Engineer: The target is a Xylaria protein with a glutathione S-transferase UstS-like C-terminal domain, possibly shown only in part.

Target sequence: MTDGTYIMDSWNIAKAIEKDHPSPCLHLDSPLREKVEGHLISGRAALKPIYVPNVVRRLLKECNHAYWHETRSNLLGMPIDQFEKEYGGNGKPYKAAAPDFQAVTTILKENPEGPFFMGSTISYTDFIWAGFLIFCRRIGDDVFQSVLETTGDAATHLKLLRALEPWSERDDH

Starting minibinder, 73 residues: DEQYKEMAKYLKELLKNPELELSEESKLILEMIIEAFEEEDPEERLRKLIEAQNLFDFGASNLFLFILFKIQN

Predicted starting complex, target first:
Amino acid sequence: MTDGTYIMDSWNIAKAIEKDHPSPCLHLDSPLREKVEGHLISGRAALKPIYVPNVVRRLLKECNHAYWHETRSNLLGMPIDQFEKEYGGNGKPYKAAAPDFQAVTTILKENPEGPFFMGSTISYTDFIWAGFLIFCRRIGDDVFQSVLETTGDAATHLKLLRALEPWSERDDH
Amino acid sequence: DEQYKEMAKYLKELLKNPELELSEESKLILEMIIEAFEEEDPEERLRKLIEAQNLFDFGASNLFLFILFKIQN
């Protein structure tokens, strides 16, 4: 899958960068990274009927629409509009993602001494999850609020995002 | 600024690394990030980085955060 392939590629890129630029340490080998990444892969796959149609409608310049429709319809095995119609209604994708997003909430709360998954220590795990939340926010406030609700504890995830603001994009709020 | 250009040089070498078997989509994402990092105008650089992230899923956002953190620290 393109989404799963990119997650693997980004991990390989991150490992290469960490090896060549080891300071500051971002704890790529933390057991929390594997746990959070696994839940993200599964939960994001459940959200495809939400984000795939809305990325093309809301985020992409017209010149990129044909590329997205071609590549994503091939991956889905059907046109994007048909996929959205069959699978995207009645909150079904959020309900399907809920076990994974709630598990991420539990993991984030395990180290309550700070806003990060490792407590007061920032790590690559924070970037994996926050990157997904920022992506949802770029799609729209409706998607962002729905994902936060699905996590079971919006405040905990917003605390993480606030802690990462110095390194996040300025026009994503 | 010089840190962005140095990271761009590093990412170019990373694209040439045969052990890092990247998909064509991932290579395109990195190429767009490299172009943004070579941009001297900070607002245009940010605009290019957002465009890359919008084209290629949430995965670009985590890599973007990671790279920016490394550049700034």

Where is the site?

Analyst: Mostly on helices. It includes the target's Y6, D9, I13 and I17, a hydrophobic stretch from Y124 to F135, W167, and charged residues such as K61, R72 and R138. Every structure and outcome here is a computed prediction, with nothing measured.

Engineer: Each step edits the parent, the best binder so far. Gain, loss or no change from L30D with S61V?

Analyst: A predicted loss. In the parent, L30 in helix 2 rests on target I13, while S61 in helix 4 lies against target G131 and hydrogen-bonds to R138. Neither replacement can be placed with confidence. A charge beside isoleucine or the missing hydroxyl could be responsible.

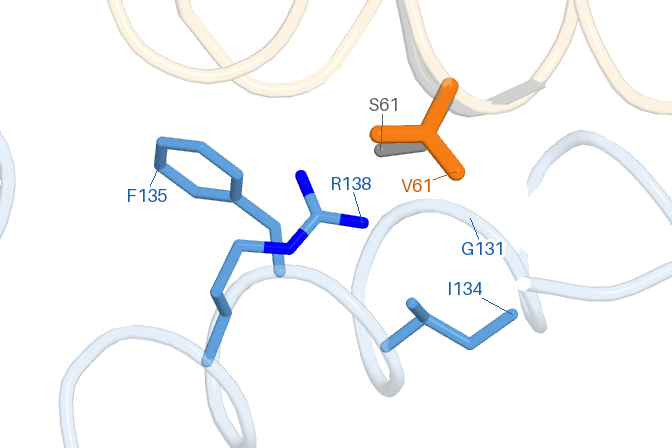
S61V near target G131 and R138, with the old side chain gray, the new one orange and target residues blue. Each close-up shows one of several predicted models, with close polar atoms joined by dashes; a bond that most other predictions lack is treated as absent in the text.

Engineer: Do E25Q and F66M weaken or strengthen the grip?

Analyst: Neither, the modelled grip is essentially unchanged. Binder position 25 trades a salt bridge with target R72 for contact with M1. In helix 4, methionine keeps phenylalanine's contacts with target A14, L26 and Y124 but loses I17 and F127. That ring seems dispensable.

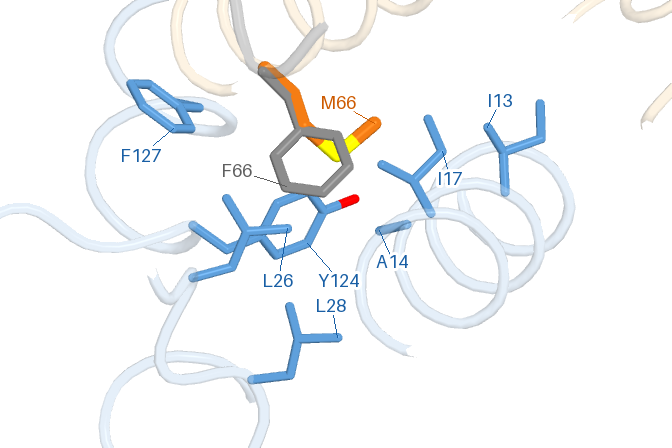
F66M among target A14, I17, L26, Y124 and F127.

Engineer: Can E25Y with F58A be regarded as beneficial?

Analyst: No, it is predicted to be inconsequential. Y25 likewise exchanges target R72 for M1. At the start of helix 4, alanine still touches target F132 and F135 but gives up I7, L40 and R44. Evidently a well-packed residue need not be essential.

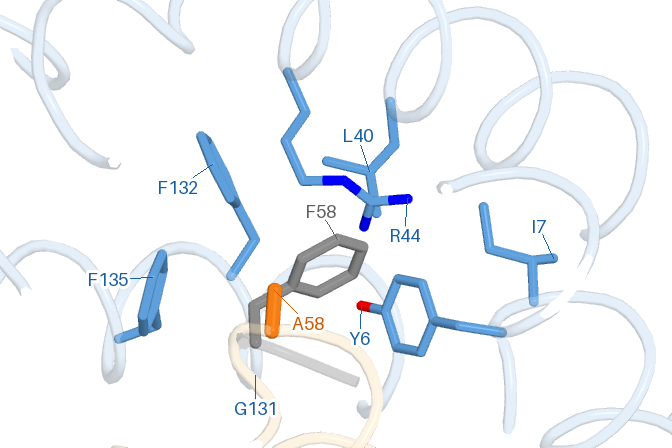
F58A near target I7, L40, R44, F132 and F135.

Engineer: Gain, loss or no change from F66A with L68M?

Analyst: A predicted gain, and this becomes the parent. A66 retains only target Y124 and F127. M68 settles against target W167, which leucine only grazed, and the binder's L65 now reaches that tryptophan too. Flexible methionine may suit the broad ring, though the edits aren't separated.

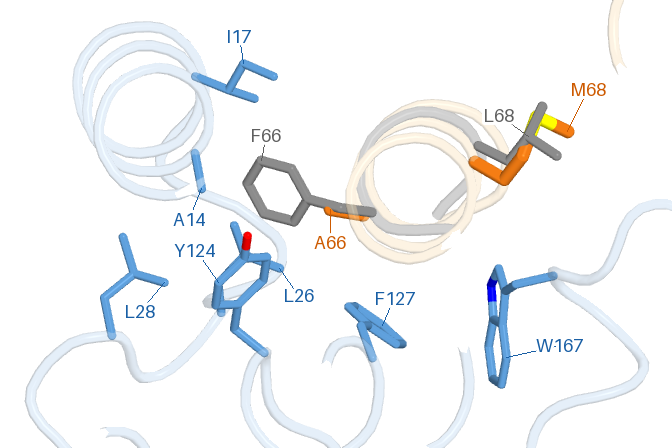
F66A and L68M with target Y124, F127 and W167.

Engineer: Do Q53Y and F64H loosen or tighten the hold?

Analyst: Neither, as modelled, so the parent stays. In helix 3, tyrosine replaces glutamine's hydrogen bonds to target R138 and E169 with packing against both. H64 touches target E169 as phenylalanine did. Packing may compensate for the lost bonds.

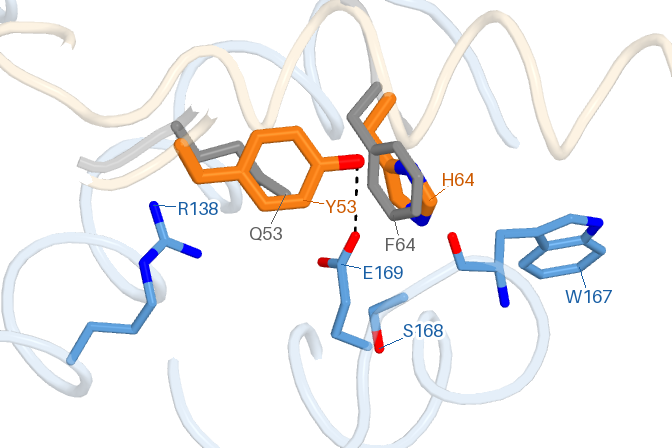
F64H and Q53Y beside target R138 and E169.

Engineer: Are L22A and F58N beneficial for engaging the target?

Analyst: No, they make little predicted difference. In the loop before helix 2, A22 keeps target I13 and loses D9. N58 leaves target I7, L40 and R44, lying against F132 and F135. Both positions appear to tolerate smaller side chains.

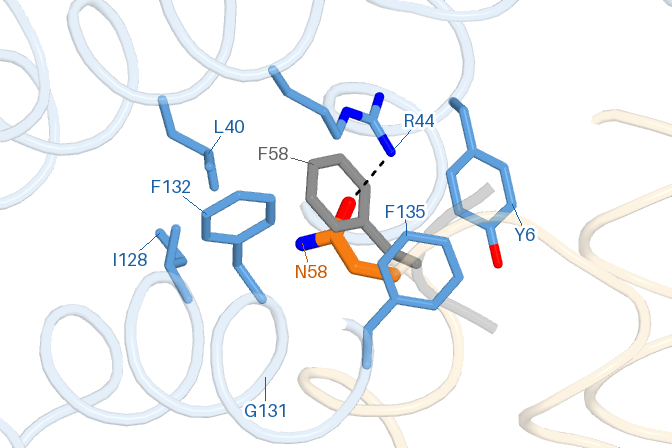
F58N near target L40, R44, F132 and F135.

Engineer: Gain, loss or no change from N62V with L65A?

Analyst: A predicted loss. Both sit in helix 4. N62 hydrogen-bonds to target S10 and Y124, whereas valine merely leans on Y124 and I128. L65 spans target F127, A130, I134, W167 and S168, while alanine reaches only F127. Lost polar pairing, an underfilled hydrophobic patch or both could explain it.

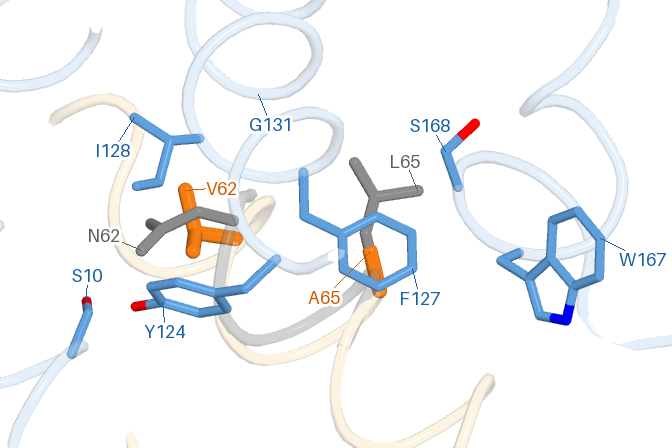
N62V and L65A with target S10, Y124, F127, I128 and W167.

Engineer: Do L22I and E51L weaken or strengthen the grip?

Analyst: They weaken it greatly in the prediction. I22 keeps target I13 but loses D9. In helix 3, L51 meets target W68 in place of glutamate's salt bridge to K61, and the binder's L55 comes off target Y67. Since A22 loses D9 harmlessly, I suspect the salt bridge, though isoleucine's branching could also matter.

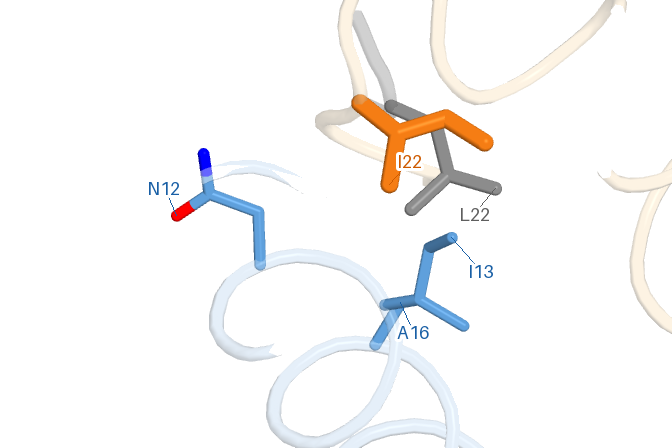
L22I near target N12, I13 and A16, with the old binder laid onto the new pose.

Engineer: Can S26P with A60K be regarded as beneficial?

Analyst: No, it is predicted to be detrimental. Proline still touches target D9 but loses serine's hydrogen bond to it, and may strain helix 2. K60 packs against target Y6 and makes a backbone hydrogen bond there, where alanine only brushed it. Those additions apparently don't offset the cost.

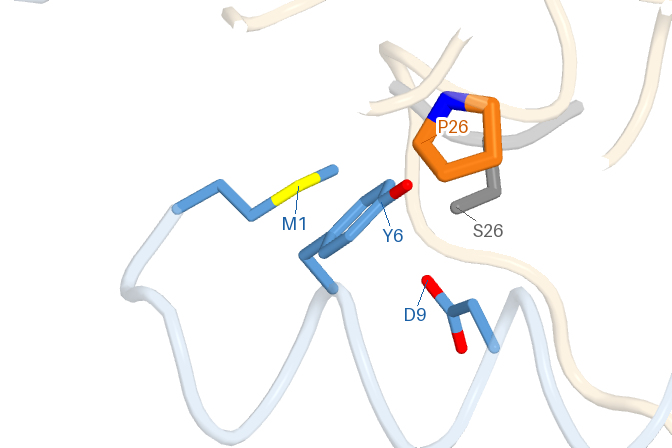
S26P near target M1, Y6 and D9.

Engineer: Gain, loss or no change from D1S with L49S?

Analyst: A predicted gain, giving a new parent. The binder's first residue has no lasting target contact before or after. Position 49 in helix 3 goes from none to just grazing target E169. The contacts don't explain this result.

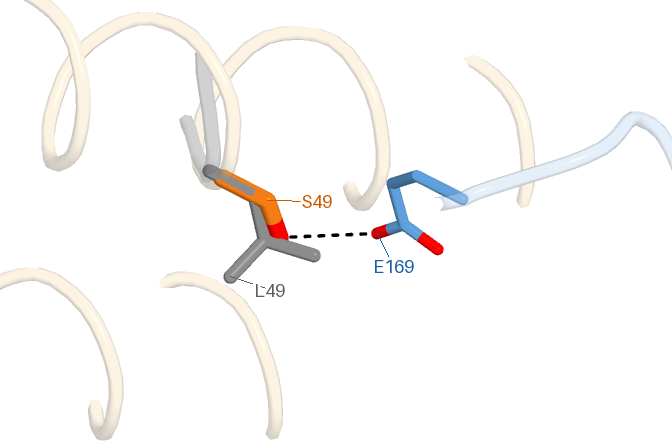
L49S near target E169.

Engineer: Do L20Y and D57K loosen or tighten the hold?

Analyst: They loosen the modelled hold. Both are loop edits. Y20 keeps target A16 but loses N12. D57 forms a salt bridge with target R72, while lysine pairs with target D3 and brings a positive charge close to R72. Repulsion there plausibly contributes.

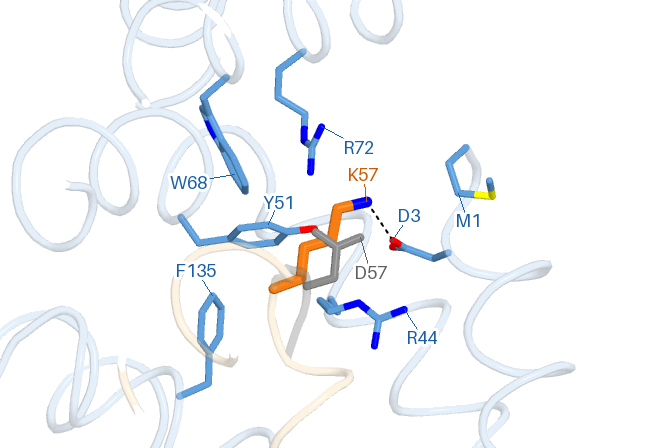
D57K near target D3 and R72.

Engineer: Are F69M and K70R beneficial?

Analyst: No, they are computed to be detrimental. Late in helix 4, M69 touches the same target residues as phenylalanine: P24, L26, I122, F127 and W167. R70 preserves lysine's salt bridge to target E18 and hydrogen bonds to the H21 and P24 backbone, but loses packing on I17 and E18. Such similar contacts explain little, so exact shape may matter.

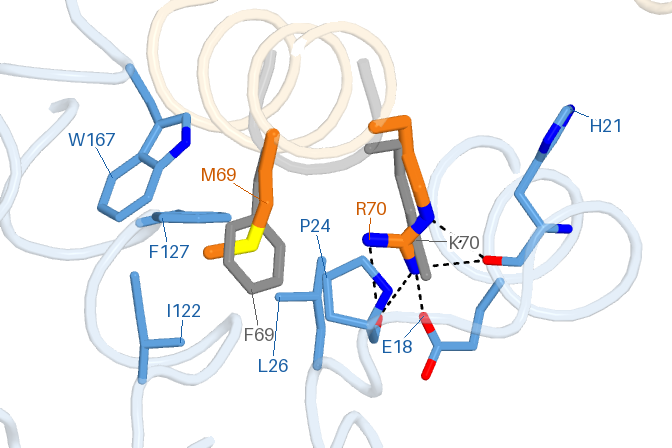
K70R and F69M with target E18, H21, P24, F127 and W167.

Engineer: Gain, loss or no change from Q53E with F58K?

Analyst: A predicted loss. E53 turns a hydrogen bond with target R138 into salt bridges with R138 and R170. K58 leaves target L40, keeps R44 and touches D3 and Y6, with its charge near R72. Repulsion may again be involved, although E53 could share the blame.

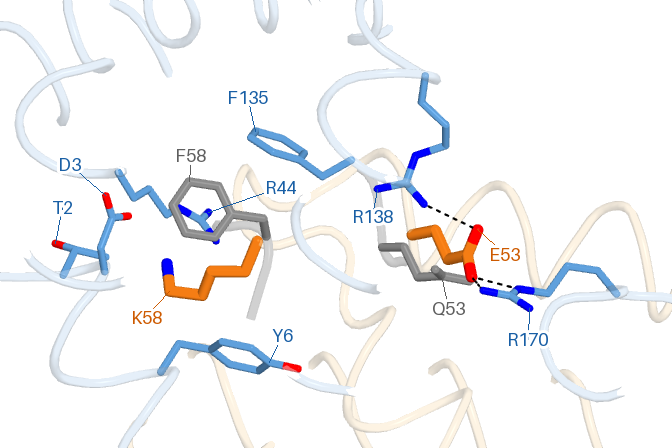
F58K and Q53E with target D3, Y6, R44, R138 and R170.

Engineer: Do E35D and A66L weaken or strengthen the grip?

Analyst: Neither, the predicted grip is about the same. Position 35 in helix 2 has no steady target contact either way. L66 adds target A14, I17 and L26 to alanine's Y124 and F127. Refilling this space seems to bring nothing.

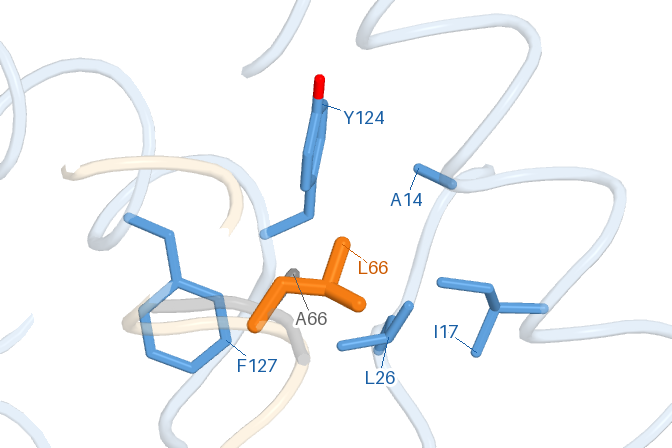
A66L among target A14, I17, L26, Y124 and F127.

Engineer: Can F58H with L65F be regarded as beneficial?

Analyst: No, it is inconsequential as modelled. H58 keeps target R44 and swaps L40 for Y6. F65 adds target G131 and L164 to leucine's contacts, but the binder's M68 and Q72 come off W167. The patch appears to accept either large hydrophobic residue.

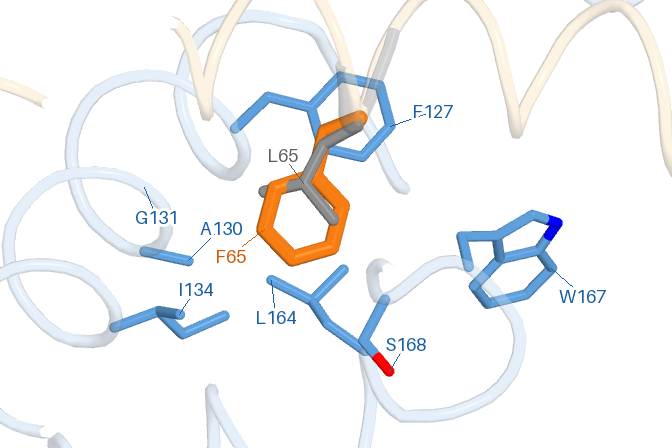
L65F with target F127, G131, I134, L164 and W167.

Engineer: Gain, loss or no change from L46H with G59Y?

Analyst: A predicted gain, so it is carried forward. In helix 3, position 46 shifts from skimming target E169 to skimming D171. Early in helix 4, tyrosine lies against target Y6 and I7, where glycine had no steady contact. That new packing is the likelier cause, though it isn't isolated.

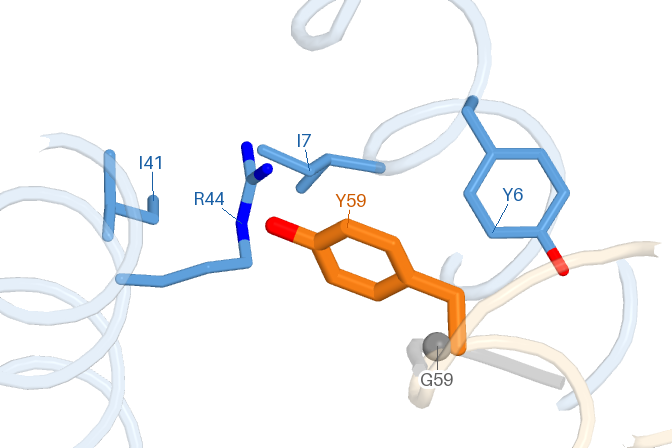
G59Y beside target Y6 and I7.

Engineer: Which design is best overall?

Analyst: That one, carrying D1S, L46H, L49S, G59Y, F66A and L68M. It is predicted to bind far better than the start, with a confidently modelled interface.

Final sequence: SEQYKEMAKYLKELLKNPELELSEESKLILEMIIEAFEEEDPEERHRKSIEAQNLFDFYASNLFLAIMFKIQN

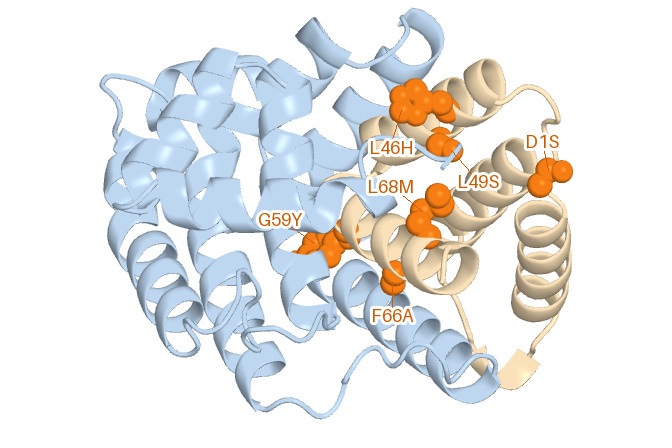
The final complex, with the target pale blue, the binder pale orange and side chains changed from the start as orange spheres.

Engineer: What does this target want from a binder?

Analyst: The predictions favor a largely hydrophobic helix 4: leucine or phenylalanine at 65, M68 and F69 around target F127 and W167, and Y59 against target Y6 and I7. Binder positions 25, 58 and 66 tolerate varied side chains, and alanine suffices at 66.

They also favor keeping L30 on target I13 and the polar pairings: binder S26 with target D9, E51 with K61, D57 with R72, N62 with Y124 and K70 with E18. Designs fare worse with lysine at 57 or 58, near target R72, or with aspartate at 30, proline at 26, leucine at 51, valine at 61 or 62, or alanine at 65. Since edits come in pairs, each of these preferences remains an inference.